Scientist: The target is PTS ascorbate transporter subunit IIB from Agrococcus, possibly a single domain of it.

Target sequence: MRIVTVCGAGVGTSAILATTVRRALARLDVEAEVAASSTDDVARDAADAQLVLTTPEWFTRVRAEAGTAHVAVVDRIMDLEAVTSVLEREL

Starting minibinder: SEEERKKYIELIEFLIEAIKELNKEIKKKGLSKEQVRKSLKEFFRDFRKQVAAEGPFSPEIAKLFEKFEKYVMKLF

A model of the two together, with the target as the first chain:
Amino acid sequence: MRIVTVCGAGVGTSAILATTVRRALARLDVEAEVAASSTDDVARDAADAQLVLTTPEWFTRVRAEAGTAHVAVVDRIMDLEAVTSVLEREL
Amino acid sequence: SEEERKKYIELIEFLIEAIKELNKEIKKKGLSKEQVRKSLKEFFRDFRKQVAAEGPFSPEIAKLFEKFEKYVMKLF
């Protein structure tokens, strides 16, 4: 299982979301590889991913480039409860 | 206040984990110094927004966030 986060042109904000995802996975007792990516790299980084998490601002761009991965949206990158709920729904 | 300090500690712990994530991607992708600078700027801009959403902090705690941010920026 591989999950990729994309929240901008750089990997800074995506790393924040990736940290929230790791905490949510630990809460759910689910093992998955998590990687922070960017809009420039998402096509490459998500090629073997099952799930890409992004934010509303970036969704259209990310969906166009994520290939066969399912793309989900979270409104707040540090919202552990919201990210946990998305993972429960999408995994 | 004890509640305020507890929130600060939790946010700092999250920040340390997120910095480790960022550093792993910087090294994995071989980012240039300019790309690193932009990624850190983006990171702290968005982290500060999340901190503000946790509610107002006293001036003392707010200064601790600023000092920690400056320290981390110097490491890169």
């Amino acid at each position: 299982m591989r999950i990729v986060t994309v929240c901008g042109a750089g990997v800074g904000t995506s790393a924040i979301l990736a940290t929230t995802v790791r905490r949510a996975l630990a809460r759910l007792d689910v093992e998955a590889e998590v990687a922070a990516s960017s809009t420039d790299d998402v096509a490459r980084d998500a090629a073997d991913a099952q799930l890409v998490l992004t934010t509303p601002e970036w969704f259209t761009r990310v969906r166009a480039e994520a290939g066969t991965a399912h793309v989900a949206v979270v409104d707040r990158i540090m919202d552990l409860e919201a990210v946990t709920s998305v993972l429960e729904r999408e995994l | 206040s004890e509640e305020e300090r507890k929130k600060y500690i939790e946010l700092i712990e999250f920040l340390i984990e997120a910095i480790k994530e960022l550093n792993k991607e910087i090294k994995k992708k071989g980012l240039s110094k300019e790309q690193v600078r932009k990624s850190l700027k983006e990171f702290f801009r968005d982290f500060r927004k999340q901190v503000a959403a946790e509610g107002p902090f006293s001036p003392e705690i707010a200064k601790l966030f600023e000092k920690f941010e400056k320290y981390v920026m110097k490491l890169f």

Every structure and outcome here is a computed prediction, with nothing measured in a lab.

The first trial makes F14→Y and E25→A in the binder's first helix. F14 rests against target I16, T19, T20, R23 and M78, and E25 against target A36. Is the variant predicted to strengthen or weaken binding?

Colleague: Predicted to weaken it greatly. No reliable bound arrangement emerges, so there are no new contacts to read. The added hydroxyl may crowd a snug site, or the shortened side chain may lose support; this pair cannot separate them.

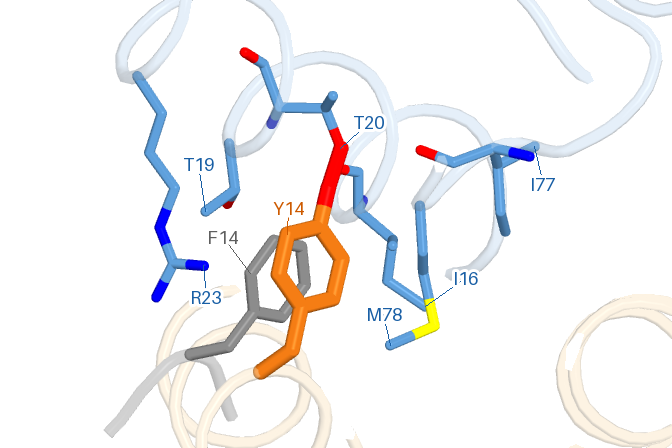
F14→Y near target I16, T19, T20, R23 and M78, with the old side chain gray, the new one orange and target residues blue. The close-ups each come from a single predicted structure, whose polar contacts are dashed; the text counts only contacts that most of the models share.

Scientist: Q50→G removes a side chain in the second helix that lies against target I77 and M78. Which way does predicted affinity shift?

Colleague: Upward, and this becomes the template, the design that changes are built on and compared with. G50 only grazes target M78. Perhaps a polar glutamine suits that greasy patch poorly, and removing it lets the helix settle.

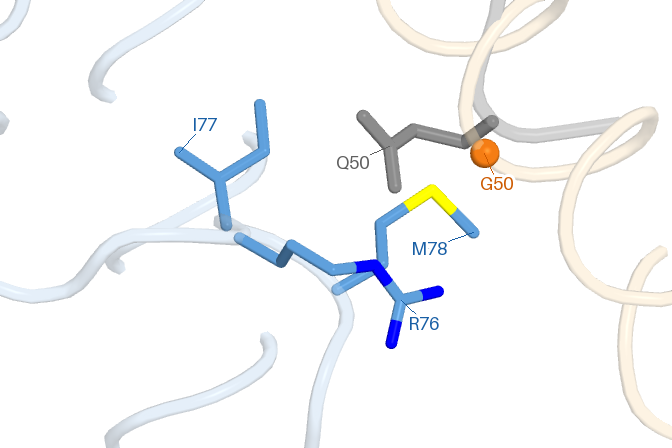
Q50→G beside target R76, I77 and M78.

Scientist: What would you expect from F14→L, which replaces the ring lying across target I16, T19, T20, R23 and M78?

Colleague: Probably much weaker binding, so F14 stays. Leucine reaches only R23 and M78. Binder A18 shifts from target T19 to I16, while binder E21 and E25 lose packing against target A18 and A36. Leucine seems unable to fill the ring's space, which may unsettle the helix.

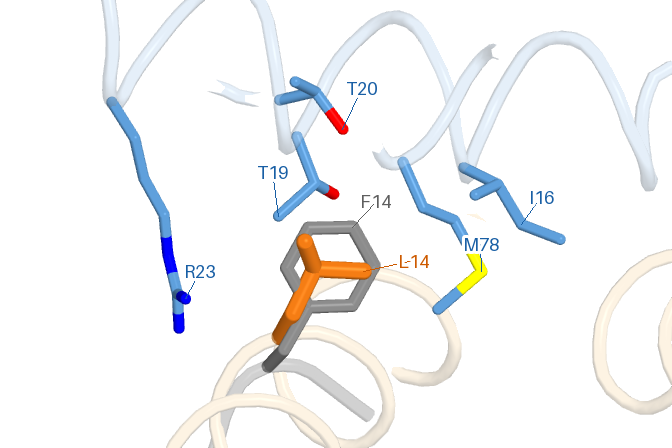
F14→L among target I16, T19, T20, R23 and M78.

Scientist: Next come K29→R and E54→K. K29 touches target D41 and forms a salt bridge with D45; E54 brushes target R76. Stronger or weaker?

Colleague: Neither; predicted binding stays about the same, and the template stands. R29 pairs with both aspartates, touches target V11 and hydrogen-bonds to the backbone of target A36. Binder S39 gains a bond to the V11 backbone, while K54 has no lasting contact. The extra contacts bring no evident gain, perhaps because exposed polar groups are already well served by water.

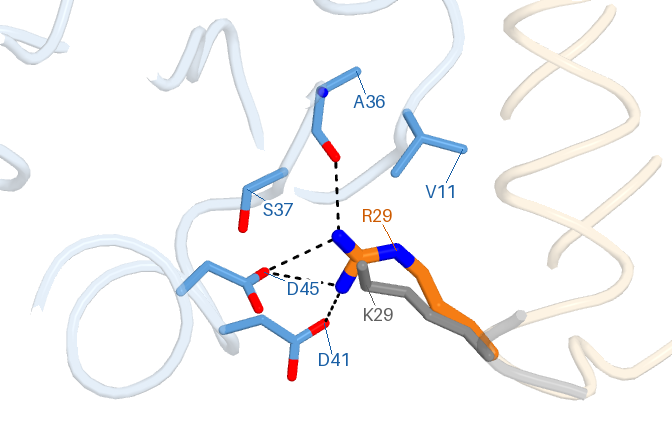
K29→R with target V11, A36, D41 and D45.

Scientist: L11→D and L22→M both fall in the first helix. L11 skims target M78, and L22 sits against target V11. Where does affinity go?

Colleague: It likely drops steeply, so neither is kept. Both new residues keep the same partners, and binder A18 picks up target I16, so the contacts explain little. Replacing leucine with a charge could disturb the binder's own core, but that is a guess.

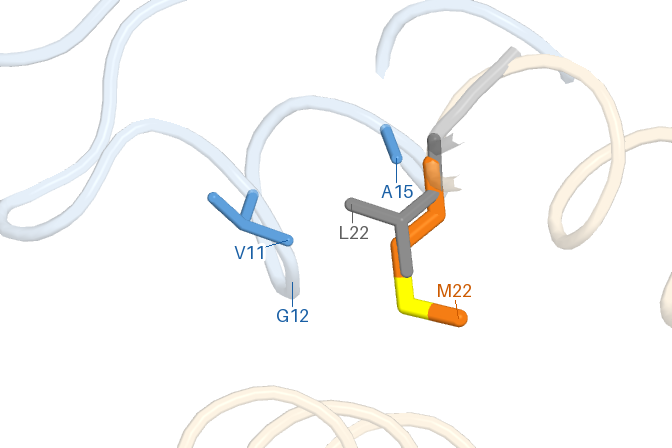
L22→M near target V11, G12 and A15.

Scientist: What should E17→Q with A18→R do? Binder E17 forms a salt bridge with target R23, and binder A18 lies against target T19.

Colleague: Probably weaken binding severely, and the template stays. The prediction finds no convincing placement. Glutamine gives up the charge pairing, and arginine may be too large where the helices come close. Either could be responsible.

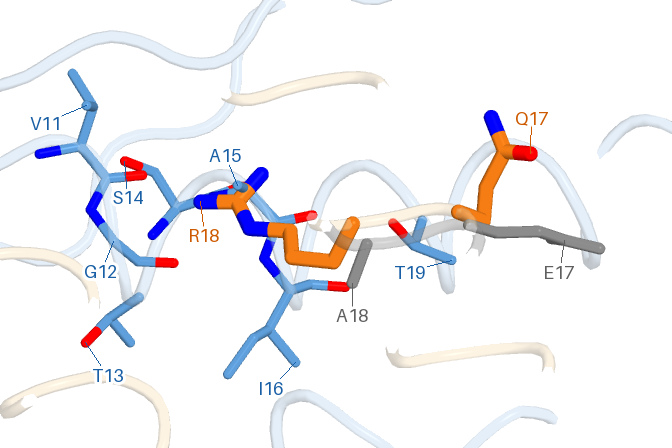
A18→R and E17→Q laid onto the earlier design's pose, near target A15, I16 and T19.

Scientist: Now E13→G and E21→D. E13 grazes target R23; E21 contacts target A15 and A18 and pairs with R22. Does predicted binding strengthen or weaken?

Colleague: It weakens, and both are dropped. D21 keeps the salt bridge but loses both alanines, G13 remains marginal, and binder E17 gains target T19. The lost packing may matter, or glycine may loosen the helix.

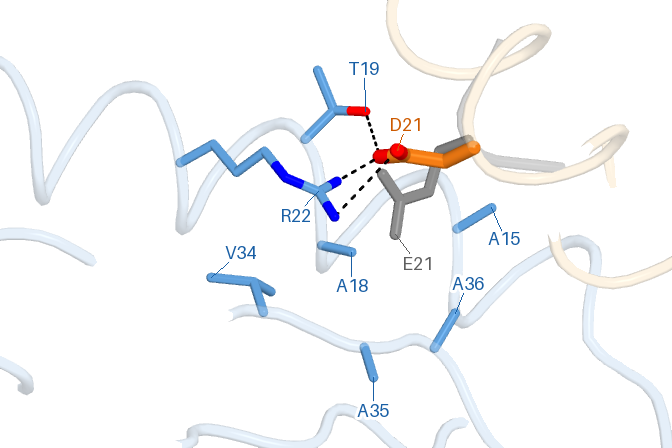
E21→D facing target A15, A18 and R22.

Scientist: E21→V comes with S39→N. E21 has those alanine contacts and its bridge to target R22, while S39 lightly meets the target's G10, V11 and G12 loop region. Which direction for affinity?

Colleague: Upward; affinity likely rises, and both enter the template. V21 sits on target A15, N39 hydrogen-bonds to the backbone of target V11 and G12, and binder K29 gains a salt bridge with target D41. Asparagine's amide plausibly suits exposed backbone, and valine a small nonpolar patch. The credit cannot be divided, but the R22 bridge appears dispensable.

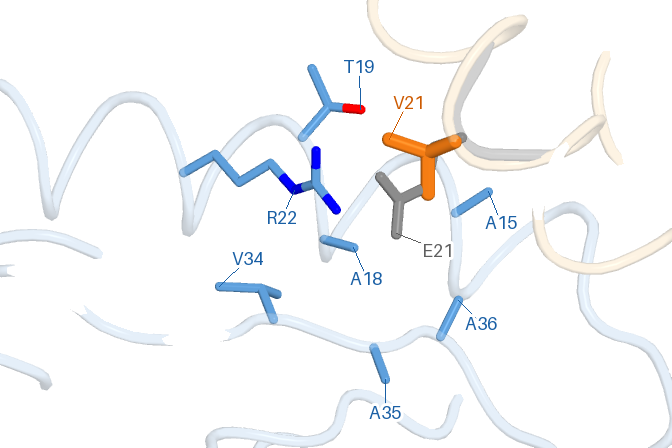
E21→V facing target A15, A18 and R22.

Scientist: What do you expect of F14→V with V21→M? F14 spans the target patch from I16 to R23 along with M78, and V21 touches target A15.

Colleague: Probably far weaker binding, so the template is unchanged. M21 reaches target A15, A18 and R22, but V14 retains only R23 and M78. Binder A18 slips from target T19 to I16, E25 leaves target A36, and N39 loses its bond to target G12, although binder E13 now pairs with R23. The resemblance to F14→L points to the missing ring without clearing methionine.

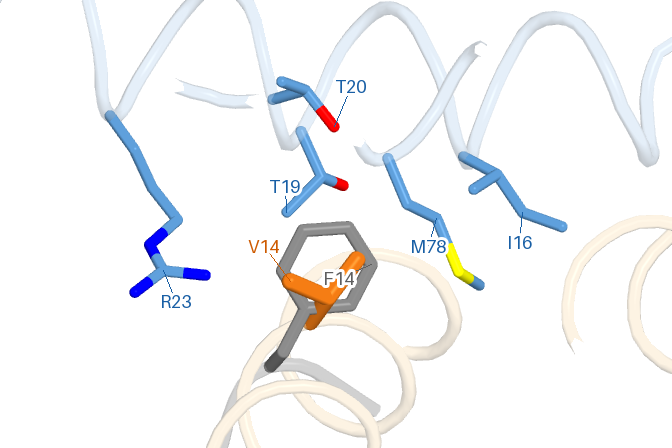
F14→V among target I16, T19, T20, R23 and M78.

Scientist: L31→M is in the binder's connecting loop and E54→R in its second helix. Neither old residue holds a persistent target contact. Is binding predicted to strengthen or weaken?

Colleague: Predicted to strengthen, and both are carried forward. R54 hydrogen-bonds to the backbone of target M78, M31 just reaches target V11, and binder D46 now leans on target I77. Arginine's reach and hydrogen-bond donors may secure this edge. Positive charge alone may be insufficient, since lysine made no stable contact here, though both were tested in pairs.

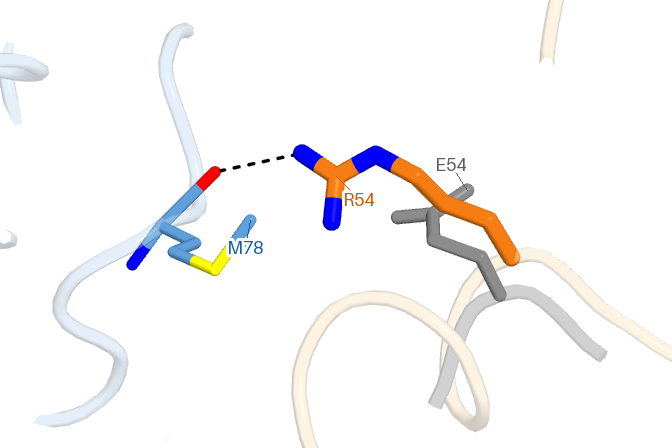
E54→R beside target M78.

Scientist: Take E25→V and V51→A. E25 now lies against target V11 and A36, while V51 has no regular target partner. How does affinity move?

Colleague: In neither direction; it is likely unchanged, and we keep the template. V25 holds the same partners, A51 grazes target M78, and binder L22 gains target A15. This suggests that position 25 contributes through packing more than charge.

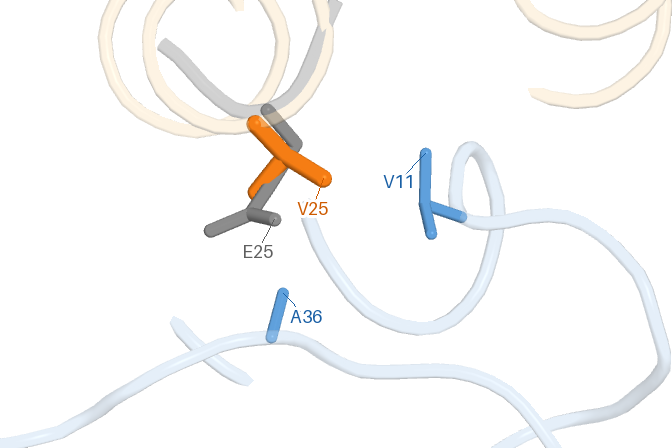
E25→V against target V11 and A36.

Scientist: And your expectation for A18→E with E25→D? Binder A18 touches target T19, and E25 touches target V11 and A36.

Colleague: Probably a large loss of binding, so neither is adopted. No dependable complex is predicted. As with arginine, a long charged side chain at binder position 18 may not fit, although aspartate at 25 could also cost packing and helix stability.

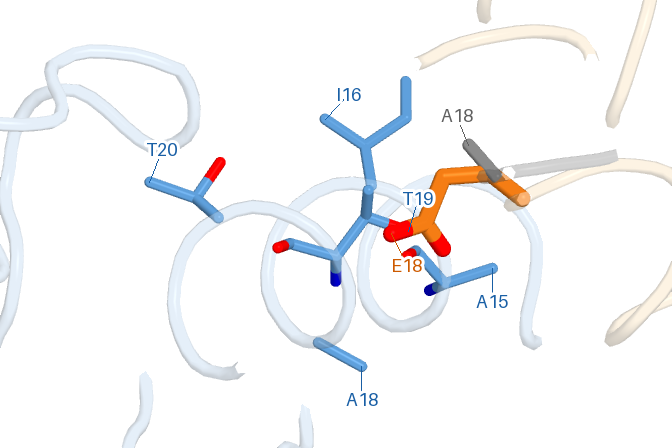
A18→E laid onto the earlier design's pose, near target A15, I16, A18 and T19.

Scientist: Here is F14→Y alone, at the ring contacting target I16, T19, T20, R23 and M78. Does it strengthen or weaken binding?

Colleague: It is predicted to weaken it greatly, so phenylalanine remains. Tyrosine keeps those partners and hydrogen-bonds to T20. However, binder E17 loses its bridge to target R23, and binder A18 and E25 leave target T19 and A36. Binder E42 gains target G8, but E25 and K29 approach like charges, target D41 and R44 respectively. Accommodating the hydroxyl apparently displaces the binder, which could also account for the first trial.

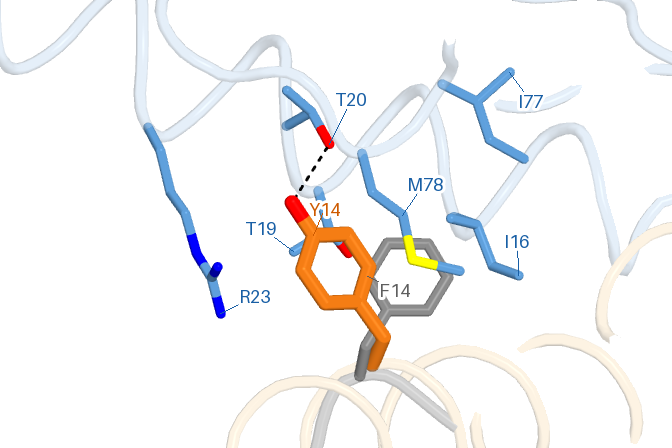
F14→Y with the old binder laid onto the new pose, among target I16, T19, T20, R23 and M78.

Scientist: Consider V21→R and F43→Q. V21 rests on target A15, and F43, in the second helix, covers target G12 and I16. Which way for affinity?

Colleague: Sharply downward in the prediction, with no trustworthy binding geometry, so the template holds. Arginine could be repelled by target R22, and glutamine removes a broad nonpolar face. Their effects are not separated.

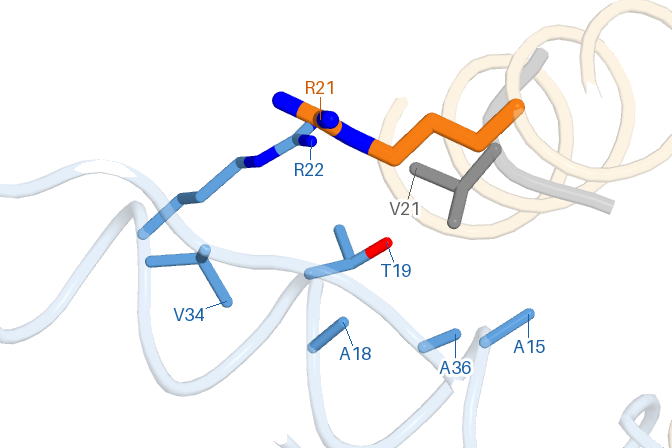
V21→R laid onto the earlier design's pose, near target A15, A18 and R22.

Scientist: What would F14→Q with R54→F do? F14 occupies its site between the target helix and M78, and R54 bonds to that methionine's backbone.

Colleague: Probably weaken binding drastically; both are set aside. The binder's placement becomes uncertain. Glutamine presumably cannot replace the ring's packing, and phenylalanine's side chain cannot donate arginine's hydrogen bond. The other substitutions at 14 suggest that change might be enough.

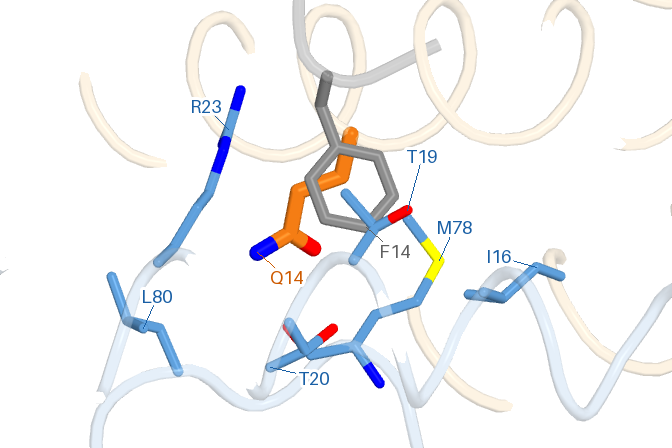
F14→Q among target I16, T19, T20, R23 and M78.

Scientist: Then L11→K and E42→D. L11 brushes target M78, while E42 nestles against target G12 and T13 and hydrogen-bonds to their backbone. Stronger or weaker?

Colleague: Predicted to be much weaker, and neither is retained. K11 still skims M78, but D42 makes only glancing contact with T13. Binder D46 loses target I77, while binder E17 and L22 gain target T19 and G12. Aspartate looks too short to reach the backbone, though a charge at binder position 11 may also hurt.

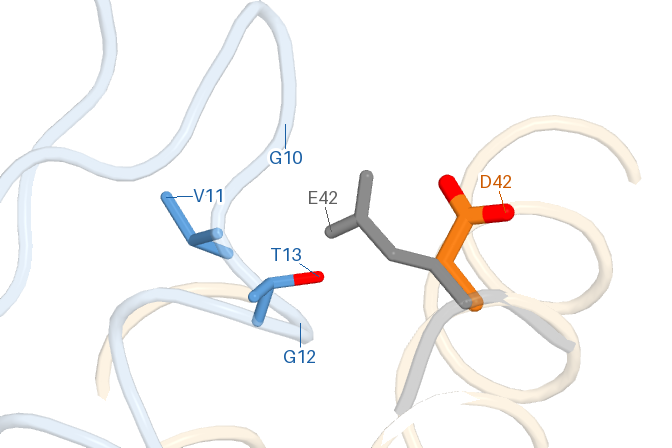
E42→D beside target G10, V11, G12 and T13.

Scientist: Which design is best overall, and what does this target want?

Colleague: The template carrying E21→V, L31→M, S39→N, Q50→G and E54→R. Its modelled interface is confident, and it is predicted to bind far better than the start.

Final sequence: SEEERKKYIELIEFLIEAIKVLNKEIKKKGMSKEQVRKNLKEFFRDFRKGVAARGPFSPEIAKLFEKFEKYVMKLF

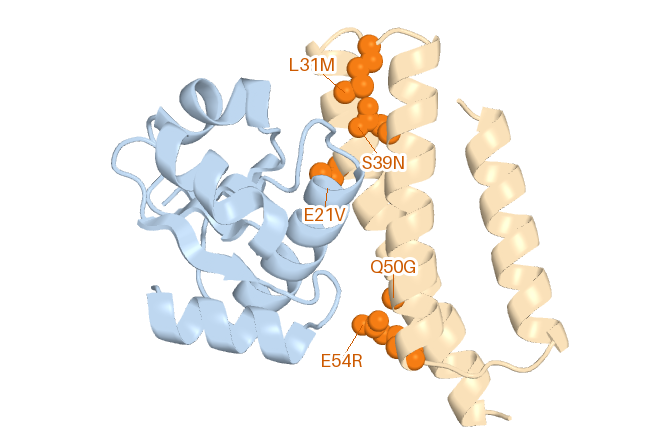
The final complex, with the target pale blue, the binder pale orange and side chains that differ from the start as orange spheres.

Colleague: The predictions most clearly favor phenylalanine at binder position 14, against target I16, T19, T20, R23 and M78. Leucine and tyrosine each fare poorly on their own, suggesting that the site needs a full ring without a hydroxyl. Glycine is favored over glutamine at binder position 50, beside target M78.

The other preferences come from paired changes and are less certain. On the binder's first helix, they favor compact nonpolar residues at 18 and 21, leucine at 22 against target V11, and E17 paired with target R23. On the second, they favor F43 over target G12 and I16, N39 and the full-length E42 bonding to the backbone of target V11 through T13, and R54 reaching the backbone of target M78. Binder D46 at target T13 and F47 at target M78 also support the modelled interface, but are untested.

The predictions argue against charges at binder position 11, long charged side chains at 18, shortening E42, and making 43 polar. An added salt bridge or hydrogen bond is not enough by itself, especially if the packing around F14 is disturbed.